A threonine, set among alanines on one face of a helix, marked this site on L-threonine ammonia-lyase from Pseudomonadota. The binder was a nanobody that spanned the helix and a neighboring strand.

Target sequence: MVRSGRLARIKVSARDVPGVLAQITATVAAAGANIDEVHHQRAFTLLAAQNVEIELVLQTRGKEHVQQVIEQLRAAGMEAELM

Starting nanobody: QVQLVESGGGLVQAGGSLRLSCAASGLTSSIVLMAWFRRAPGKEREFVAAIDWRGGGAYYADSVKGRFTISRDHAKNTVSLQMNSLRPEDTAVYYCAAFEFSPLGSGGSYRLSDYWGQGTRVTVSA

Backbone model:
């Protein structure tokens, strides 16, 4: 059963290079969040050589914690937003 | 099944060094990241360092950058943490962790599974 307000879905856009999942996992772990699921999809774009969109399902302490995770992903050079 | 066993903890004076080791067994090709976390008394477990298991890229918490080095040895399935210039605030139980992405079916969805060791105690005296 999924609890409202504790599970969050965020979309992360990053270059599709070796090690991108390791980088995302390390960044989320450093922010103190637990990853439940990852939906890994290759994004097709006309302007970029390769990108990947990743949906993260996170178990967090609440909305403020989700924002901290997003900020750390952005600081690591990724695009991230709440879904 | 993945099992992780830490060793190398102990008592050390501030300014000293320790090397922690994590022996892993049962690792699959789906392991993406190996990491060290720590928990000080009365505090939440916090990230220390991680290594991309295949590529070798390393990640560090700001509080340990320049003092700690994570490394891996695929032949021995071990991850190590060299801790230099230790400070009393580094006192904690240190845990080895492994992170695995398992397919949830077809189409690019994965569940992350995390595995944890029992921990090894590091005490840094003033």
């Amino acid at each position: 059963m999924v609890r409202s307000g504790r599970l969050a879905r965020i979309k992360v856009s990053a270059r599709d290079v070796p090690g991108v999942l390791a980088q995302i996992t390390a960044t989320v772990a450093a922010a103190g969040a637990n990853i439940d699921e990852v939906h890994h999809q290759r994004a097709f774009t006309l302007l970029a050589a390769q990108n990947v969109e990743i949906e993260l399902v996170l178990q967090t302490r609440g909305k403020e914690h989700v924002q901290q995770v997003i900020e750390q992903l952005r600081a690591a050079g990724m695009e991230a937003e709440l879904m | 099944q993945v099992q992780l066993v830490e060793s190398g903890g102990g008592l050390v004076q501030a300014g000293g060094s320790l090397r922690l080791s994590c022996a892993a067994s049962g690792l699959t090709s789906s392991i993406v990241l190996m990491a060290w976390f720590r928990r000080a008394p009365g505090k939440e477990r916090e990230f220390v360092a991680a290594i991309d298991w295949r590529g070798g890229g390393a990640y560090y918490a700001d509080s340990v950058k320049g003092r700690f080095t994570i490394s891996r040895d695929h032949a021995k399935n071990t991850v190590s943490l060299q801790m230099n210039s230790l400070r009393p605030e580094d006192t904690a139980v240190y845990y080895c962790a492994a992170f695995e992405f398992s397919p949830l079916g077809s189409g690019g969805s994965y569940r992350l599974s995390d595995y944890w060791g029992q921990g090894t105690r590091v005490t840094v005296s003033a």

Every structure and binding outcome here was predicted from a modeled interface, and none was measured. Numbering runs sequentially along each chain and follows no antibody scheme.

At the start, the binder's Val32, Leu33, Phe47, Asp52, Tyr59 and Phe99 covered the target helix around that threonine, Thr25. Binder residues 108 to 112, in CDR3, ran along the target strand, pairing backbone to backbone with its His40, Val38 and Asp36.

## Trial 1: p.Ser109Asn

With p.Ser109Asn, the binder was predicted to be on par with the running best, then the starting design. In CDR3, serine and asparagine both lay against target His39 and hydrogen-bonded to it, so either small polar side chain appeared to serve. Ser109 stayed.

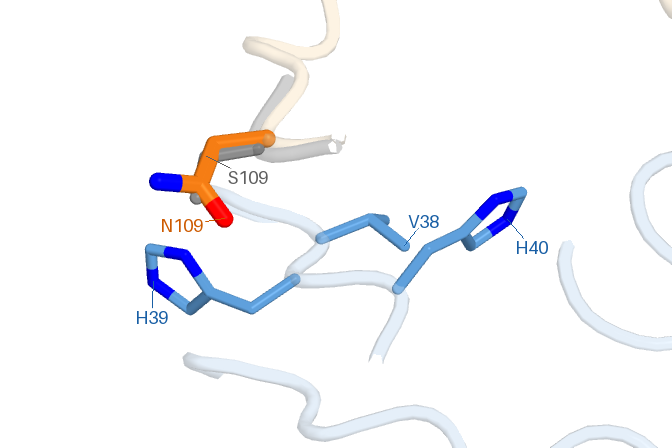
The p.Ser109Asn site by target Val38, His39 and His40, with the old side chain gray, the new one orange and target residues blue. These views use one predicted model apiece and draw its polar contacts as dashes; some don't hold up in repeat predictions, and the text doesn't count them.

## Trial 2: p.Phe101Leu and p.Leu104Arg

The pair p.Phe101Leu and p.Leu104Arg marked a predicted regression from the running best. In CDR3, Phe101 had rested on target Val38, and Leu104 on target Glu37. Neither replacement held a steady contact, despite arginine's potential to pair with glutamate, and the backbone bond to target Asp36 also went. The two effects could not be separated, and neither mutation was kept.

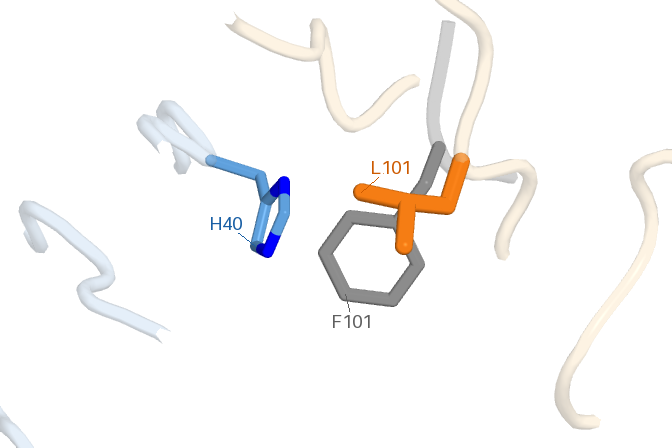
The p.Phe101Leu site by target His40, with the old binder laid onto the new pose.

## Trial 3: p.Phe99Leu

The modeled grip of the p.Phe99Leu variant loosened sharply. Phe99 in CDR3 had covered target Thr25, and with leucine the nanobody could not be placed reliably. The broad ring probably supplied packing that a smaller side chain could not, and it was retained.

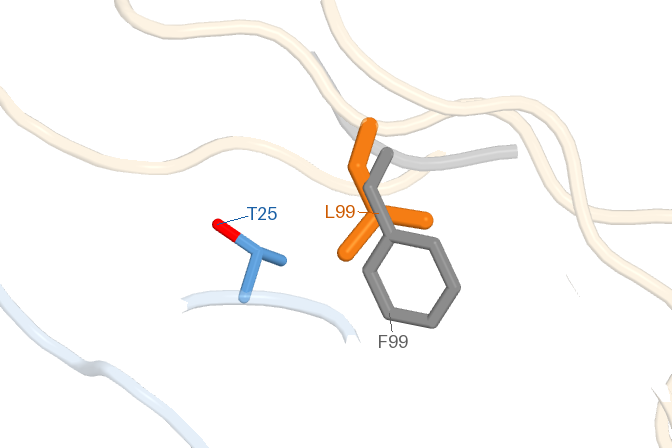
The p.Phe99Leu site by target Thr25.

## Trial 4: p.Asp52Ser

With p.Asp52Ser, the predicted association deteriorated. Asp52 in CDR2 had sat against target Ala22, whereas serine only grazed that residue and Gly19. Contacts with target Leu21, Asp36 and Glu37 were lost elsewhere. Serine may have been too short to seat the loop, and Asp52 stayed.

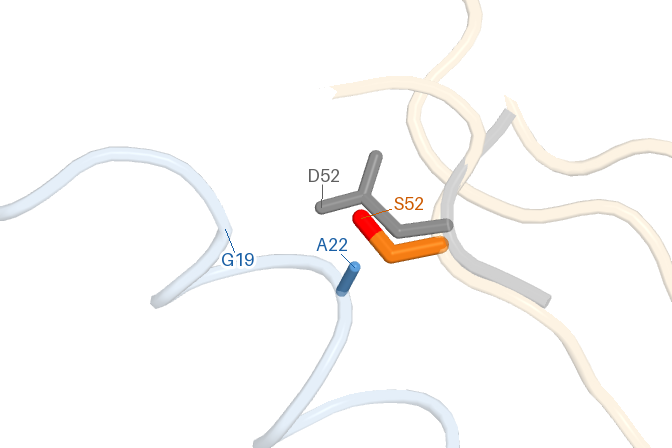
The p.Asp52Ser site by target Gly19 and Ala22.

## Trial 5: p.Tyr110Val

The p.Tyr110Val variant was predicted to be a poorer binder than the running best. Valine touched target Val38 but lacked the backbone hydrogen bond that tyrosine had made to it, and binder Leu112 lost its bond to target Asp36. Tyr110 was kept; its side chain may have held CDR3 in position for strand pairing.

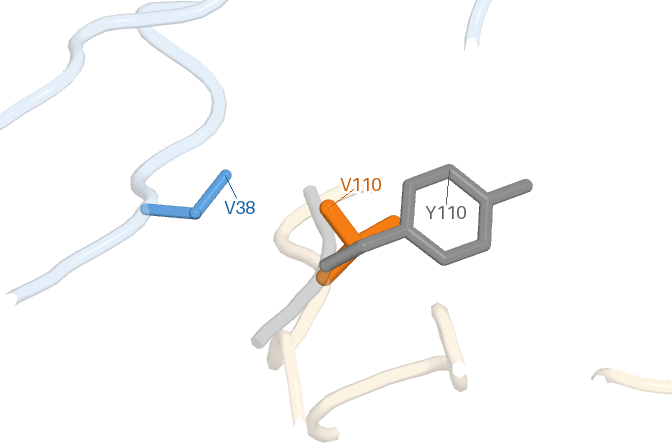
The p.Tyr110Val site by target Val38, with the old binder laid onto the new pose.

## Trial 6: p.Ala50Phe

The mutation p.Ala50Phe brought a large computed regression. Ala50 in CDR2 had just brushed target Ala26, and phenylalanine left no trustworthy bound arrangement. There was probably no room for a ring so near the helix. Alanine remained.

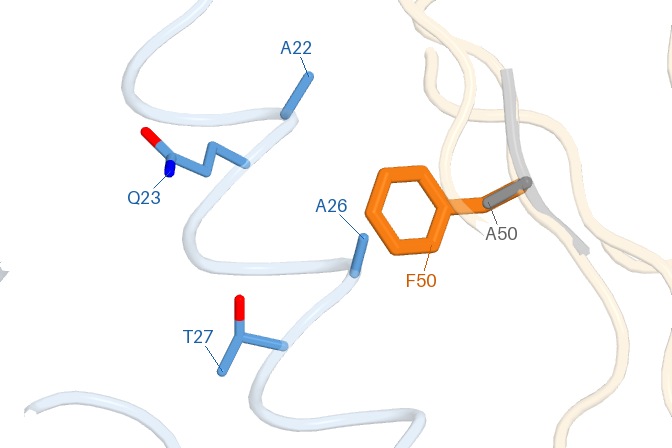
The p.Ala50Phe variant laid onto the earlier design's pose, by target Ala22, Gln23, Ala26 and Thr27.

## Trial 7: p.Phe101Ile

The predicted grip of the p.Phe101Ile variant loosened. The side chain traded target Val38 for Leu21, while binder Val32 and Phe47 lost contacts along the helix. A branched aliphatic group seemed a poor substitute for a flat ring, and the mutation was dropped.

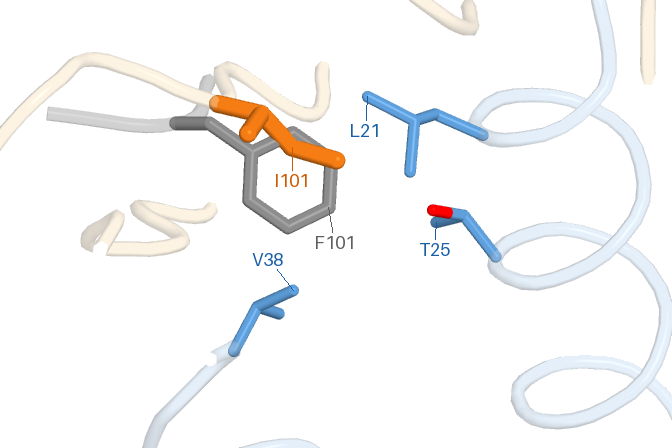
The p.Phe101Ile site by target Leu21, Thr25 and Val38.

## Trial 8: p.Asp114Arg

With p.Asp114Arg, the modeled association improved. Asp114 in CDR3 had made no lasting contact, but arginine reached target Asn34. Its length probably helped, as might a positive charge near a strand bearing the target's acidic Asp36 and Glu37. This variant became the running best.

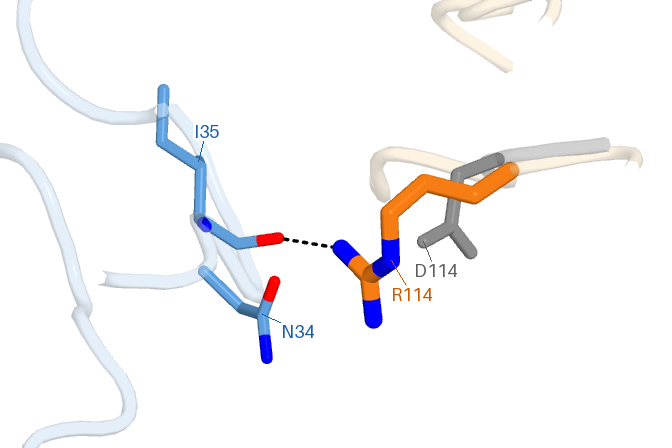
The p.Asp114Arg site by target Asn34 and Ile35.

## Trial 9: p.Asp52His

The p.Asp52His variant was predicted to be a far poorer binder. Histidine kept the contact with target Ala22 and added Gly19, but binder Arg111 lost its salt bridge to target Glu37, and packing on target Leu21 and Asn34 was lost elsewhere. The bulkier ring may have shifted the whole nanobody. Asp52 stayed.

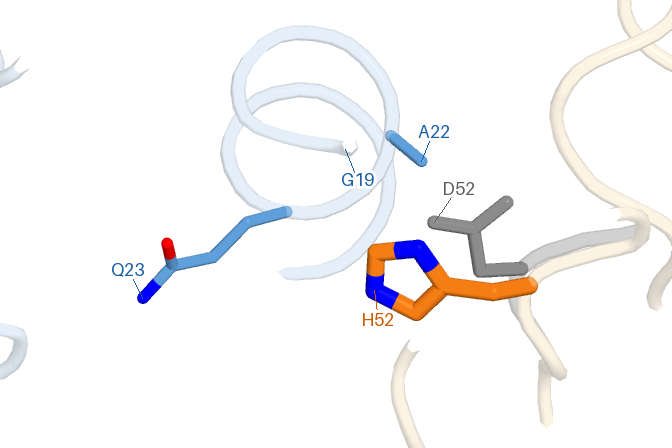
The p.Asp52His site by target Gly19, Ala22 and Gln23.

## Trial 10: p.Phe99Gly and p.Arg111Met

Together, p.Phe99Gly and p.Arg111Met gave a steep predicted regression. They removed the ring over target Thr25 and the charge paired with target Glu37, and no dependable complex emerged. Trial 3 suggested that losing the ring could suffice, leaving the arginine's share unknown. Both mutations were discarded.

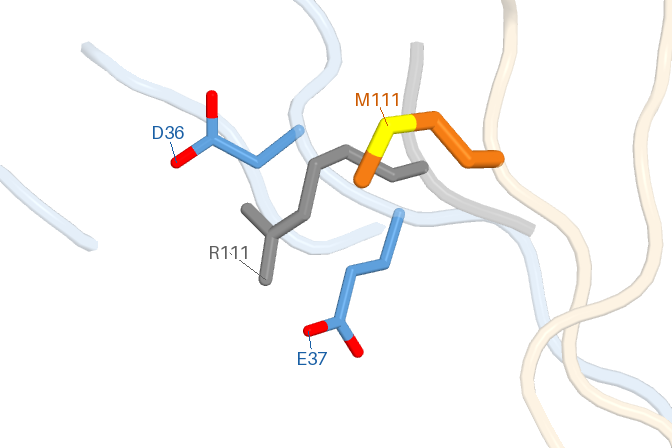
The p.Arg111Met site by target Asp36 and Glu37.

## Trial 11: p.Gly107Pro

The computed grip of the p.Gly107Pro variant tightened. Gly107 in CDR3 had only skimmed target His40, and proline had no steady partner, so the contacts did not explain the gain. Proline may have stiffened the loop just before its paired stretch. It joined Arg114 in the running best.

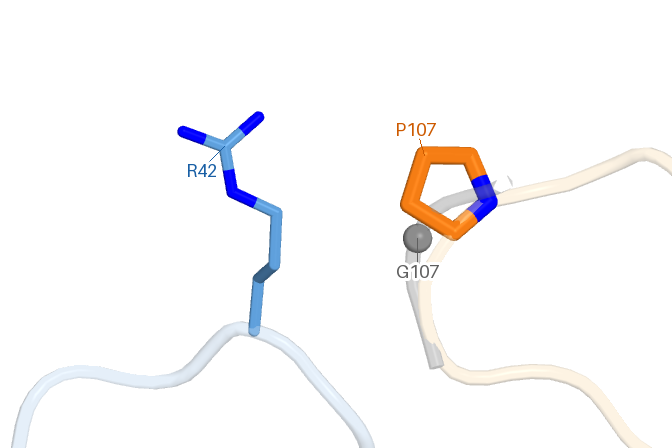
The p.Gly107Pro site by target Arg42.

## Trial 12: p.Val32Ile

With p.Val32Ile, the predicted association held. Valine in CDR1 had leaned on target Ala22, and isoleucine leaned on target Leu21 instead, apparently an even exchange of hydrophobic contacts. Val32 was retained.

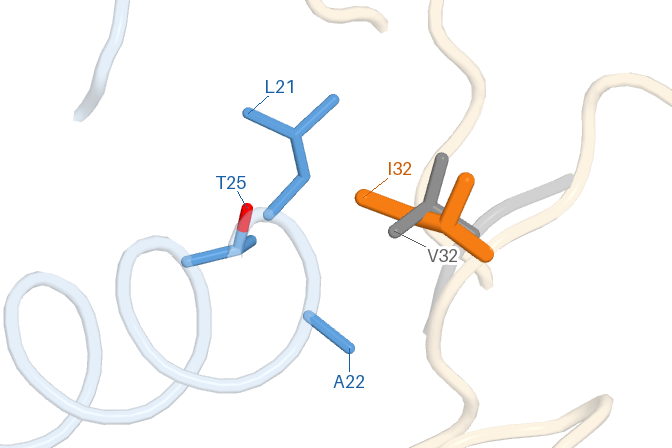
The p.Val32Ile site by target Leu21, Ala22 and Thr25.

## Trial 13: p.Gly108Asn and p.Arg114Ala

The nanobody carrying p.Gly108Asn and p.Arg114Ala was predicted to bind far more poorly. Binder Asn108 preserved the backbone bond to target His40 and added packing there. Ala114, however, gave up arginine's contact with target Asn34 and its hydrogen bond to the backbone of target Ile35. That loss was a plausible cause, though not isolated, and neither mutation was kept.

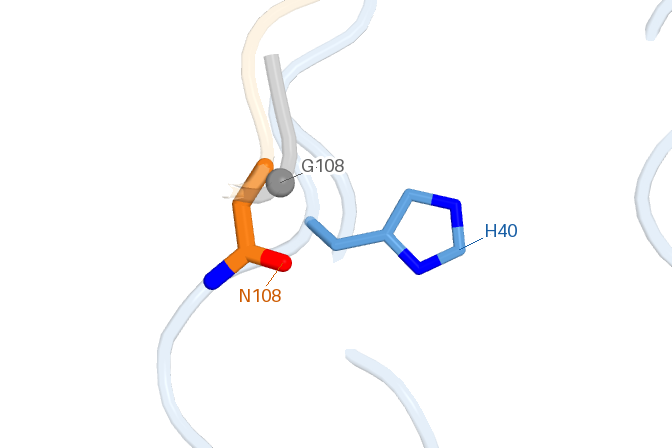
The p.Gly108Asn site by target His40.

## Trial 14: p.Tyr59Leu

The mutation p.Tyr59Leu made essentially no predicted change from the running best. Tyr59 in CDR2 had covered target Gln23 and Ala26, while leucine met only Ala26, suggesting that the glutamine contact was dispensable. Tyrosine stayed.

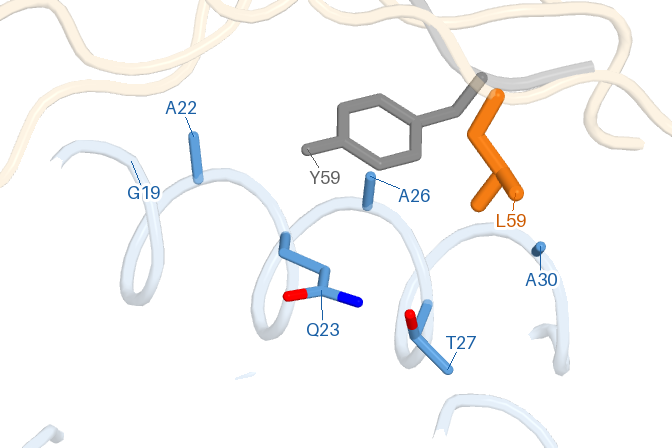
The p.Tyr59Leu site by target residues including Ala22, Gln23 and Ala26.

## Trial 15: p.Leu112Phe

The modeled grip of the p.Leu112Phe variant loosened greatly. Phenylalanine still met target Ile35 and also reached Thr25, but the backbone bond to target Asp36 disappeared, as did binder Ser109's packing on target His39. The ring probably levered CDR3 away from the strand, and it was not kept.

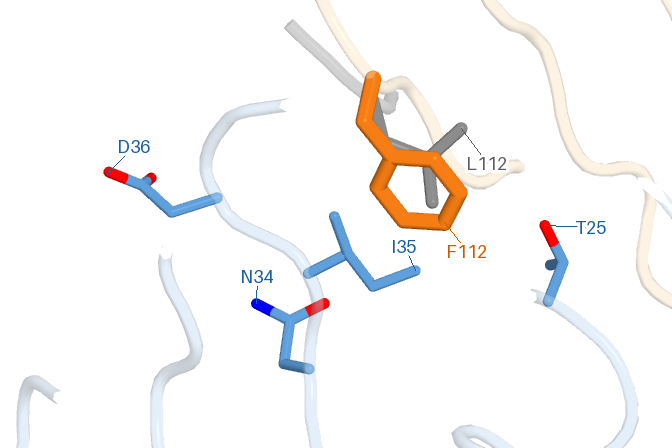
The p.Leu112Phe site by target Thr25, Asn34, Ile35 and Asp36.

## Trial 16: p.Arg114Glu

With p.Arg114Glu, the computed association deteriorated. Glutamate scarcely reached target Asn34 and could not replace arginine's hydrogen bond to the backbone of target Ile35. As with the original aspartate, a negative charge seemed ill suited to this acidic strand. Arg114 remained.

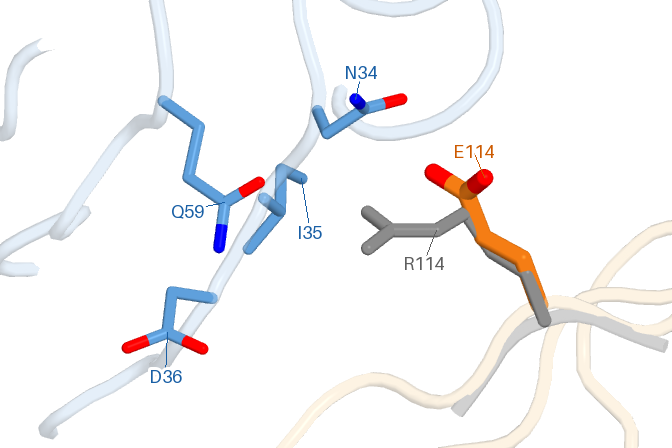
The p.Arg114Glu site by target Asn34, Ile35, Asp36 and Gln59.

## Trial 17: p.Phe101Tyr and p.Leu112Gln

The nanobody carrying p.Phe101Tyr and p.Leu112Gln was predicted to be a better binder. Tyr101 kept the ring's contacts with target Leu21 and Val38 and added a hydrogen bond to target Thr25. Gln112, like leucine, packed against target Ile35 and paired with the backbone of target Asp36. The new hydroxyl offered the simplest explanation, but neither mutation was tested alone. Both were carried forward.

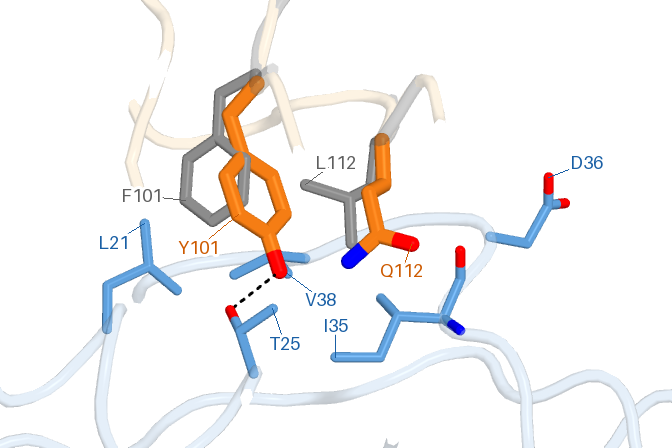
The p.Phe101Tyr and p.Leu112Gln sites by target Leu21, Thr25, Ile35, Asp36 and Val38.

## Trial 18: p.Tyr101Gln and p.Ser109Tyr

The pair p.Tyr101Gln and p.Ser109Tyr marked a large predicted regression. Binder Gln101 held only target Leu21, losing Val38 and Thr25, while Tyr109 kept serine's contacts with target His39. Binder Gln112 gained a hydrogen bond to target Thr25, and Arg114 moved its bond from target Ile35 to Asn34. Losing the ring at 101 was the likelier cause, though bulk at 109 could have contributed. Both mutations were dropped.

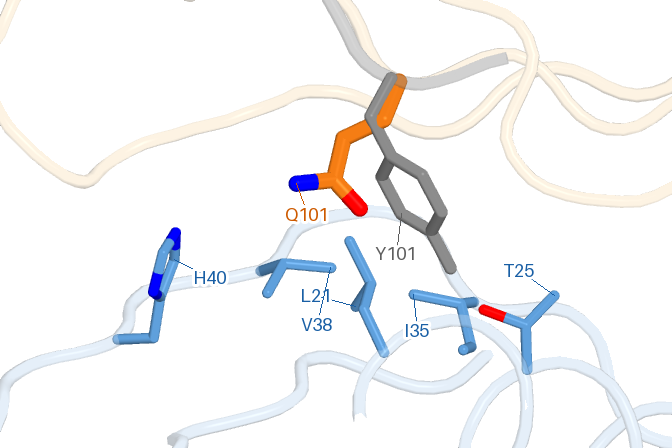
The p.Tyr101Gln site by target Leu21, Thr25, Ile35, Val38 and His40.

## Trial 19: p.Tyr110Asn

The predicted grip of the p.Tyr110Asn variant loosened severely. Binder Tyr110 had paired with the backbone of target Val38, and asparagine yielded no convincing placement. Together with the valine result, this suggested that the aromatic side chain supported that pairing. Tyrosine stayed.

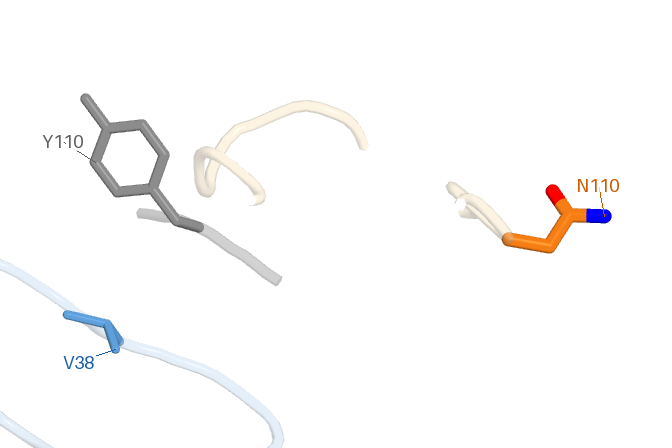
The p.Tyr110Asn variant laid onto the earlier design's pose, by target Val38.

## What the predictions favored

The best design overall carried p.Phe101Tyr, p.Gly107Pro, p.Leu112Gln and p.Asp114Arg. It had a confidently modeled interface and was predicted to bind far better than the start.

Final nanobody: QVQLVESGGGLVQAGGSLRLSCAASGLTSSIVLMAWFRRAPGKEREFVAAIDWRGGGAYYADSVKGRFTISRDHAKNTVSLQMNSLRPEDTAVYYCAAFEYSPLGSPGSYRQSRYWGQGTRVTVSA

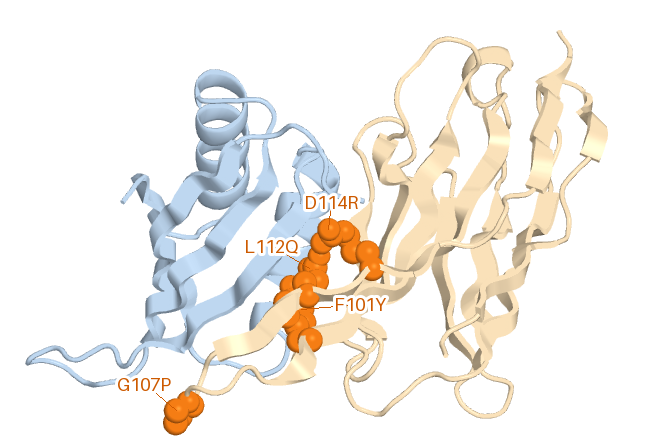
The final complex, with the target pale blue, the binder pale orange and side chains that differ from the start as orange spheres.

Against the target helix, the predictions favored aromatic rings at binder positions 99 and 101: phenylalanine over target Thr25, and a tyrosine that bonded to it while bridging target Leu21 and Val38. They also favored a small residue at binder position 50 and aspartate at 52, whereas 32 and 59 each tolerated another hydrophobic side chain.

Along the target strand, they favored intact backbone pairing through binder positions 108, 110 and 112, with proline at 107, a small polar residue at 109, tyrosine at 110 and a side chain of about leucine or glutamine size at 112. Binder Arg111 paired with the strand's acids, and Arg114 extended the interface to target Asn34 and Ile35.

The changes to avoid were rings at binder positions 50, 52 and 112, loss of the rings at 99, 101 and 110, and an acid at 114. Extra local packing brought no predicted benefit when it cost a backbone bond to the strand.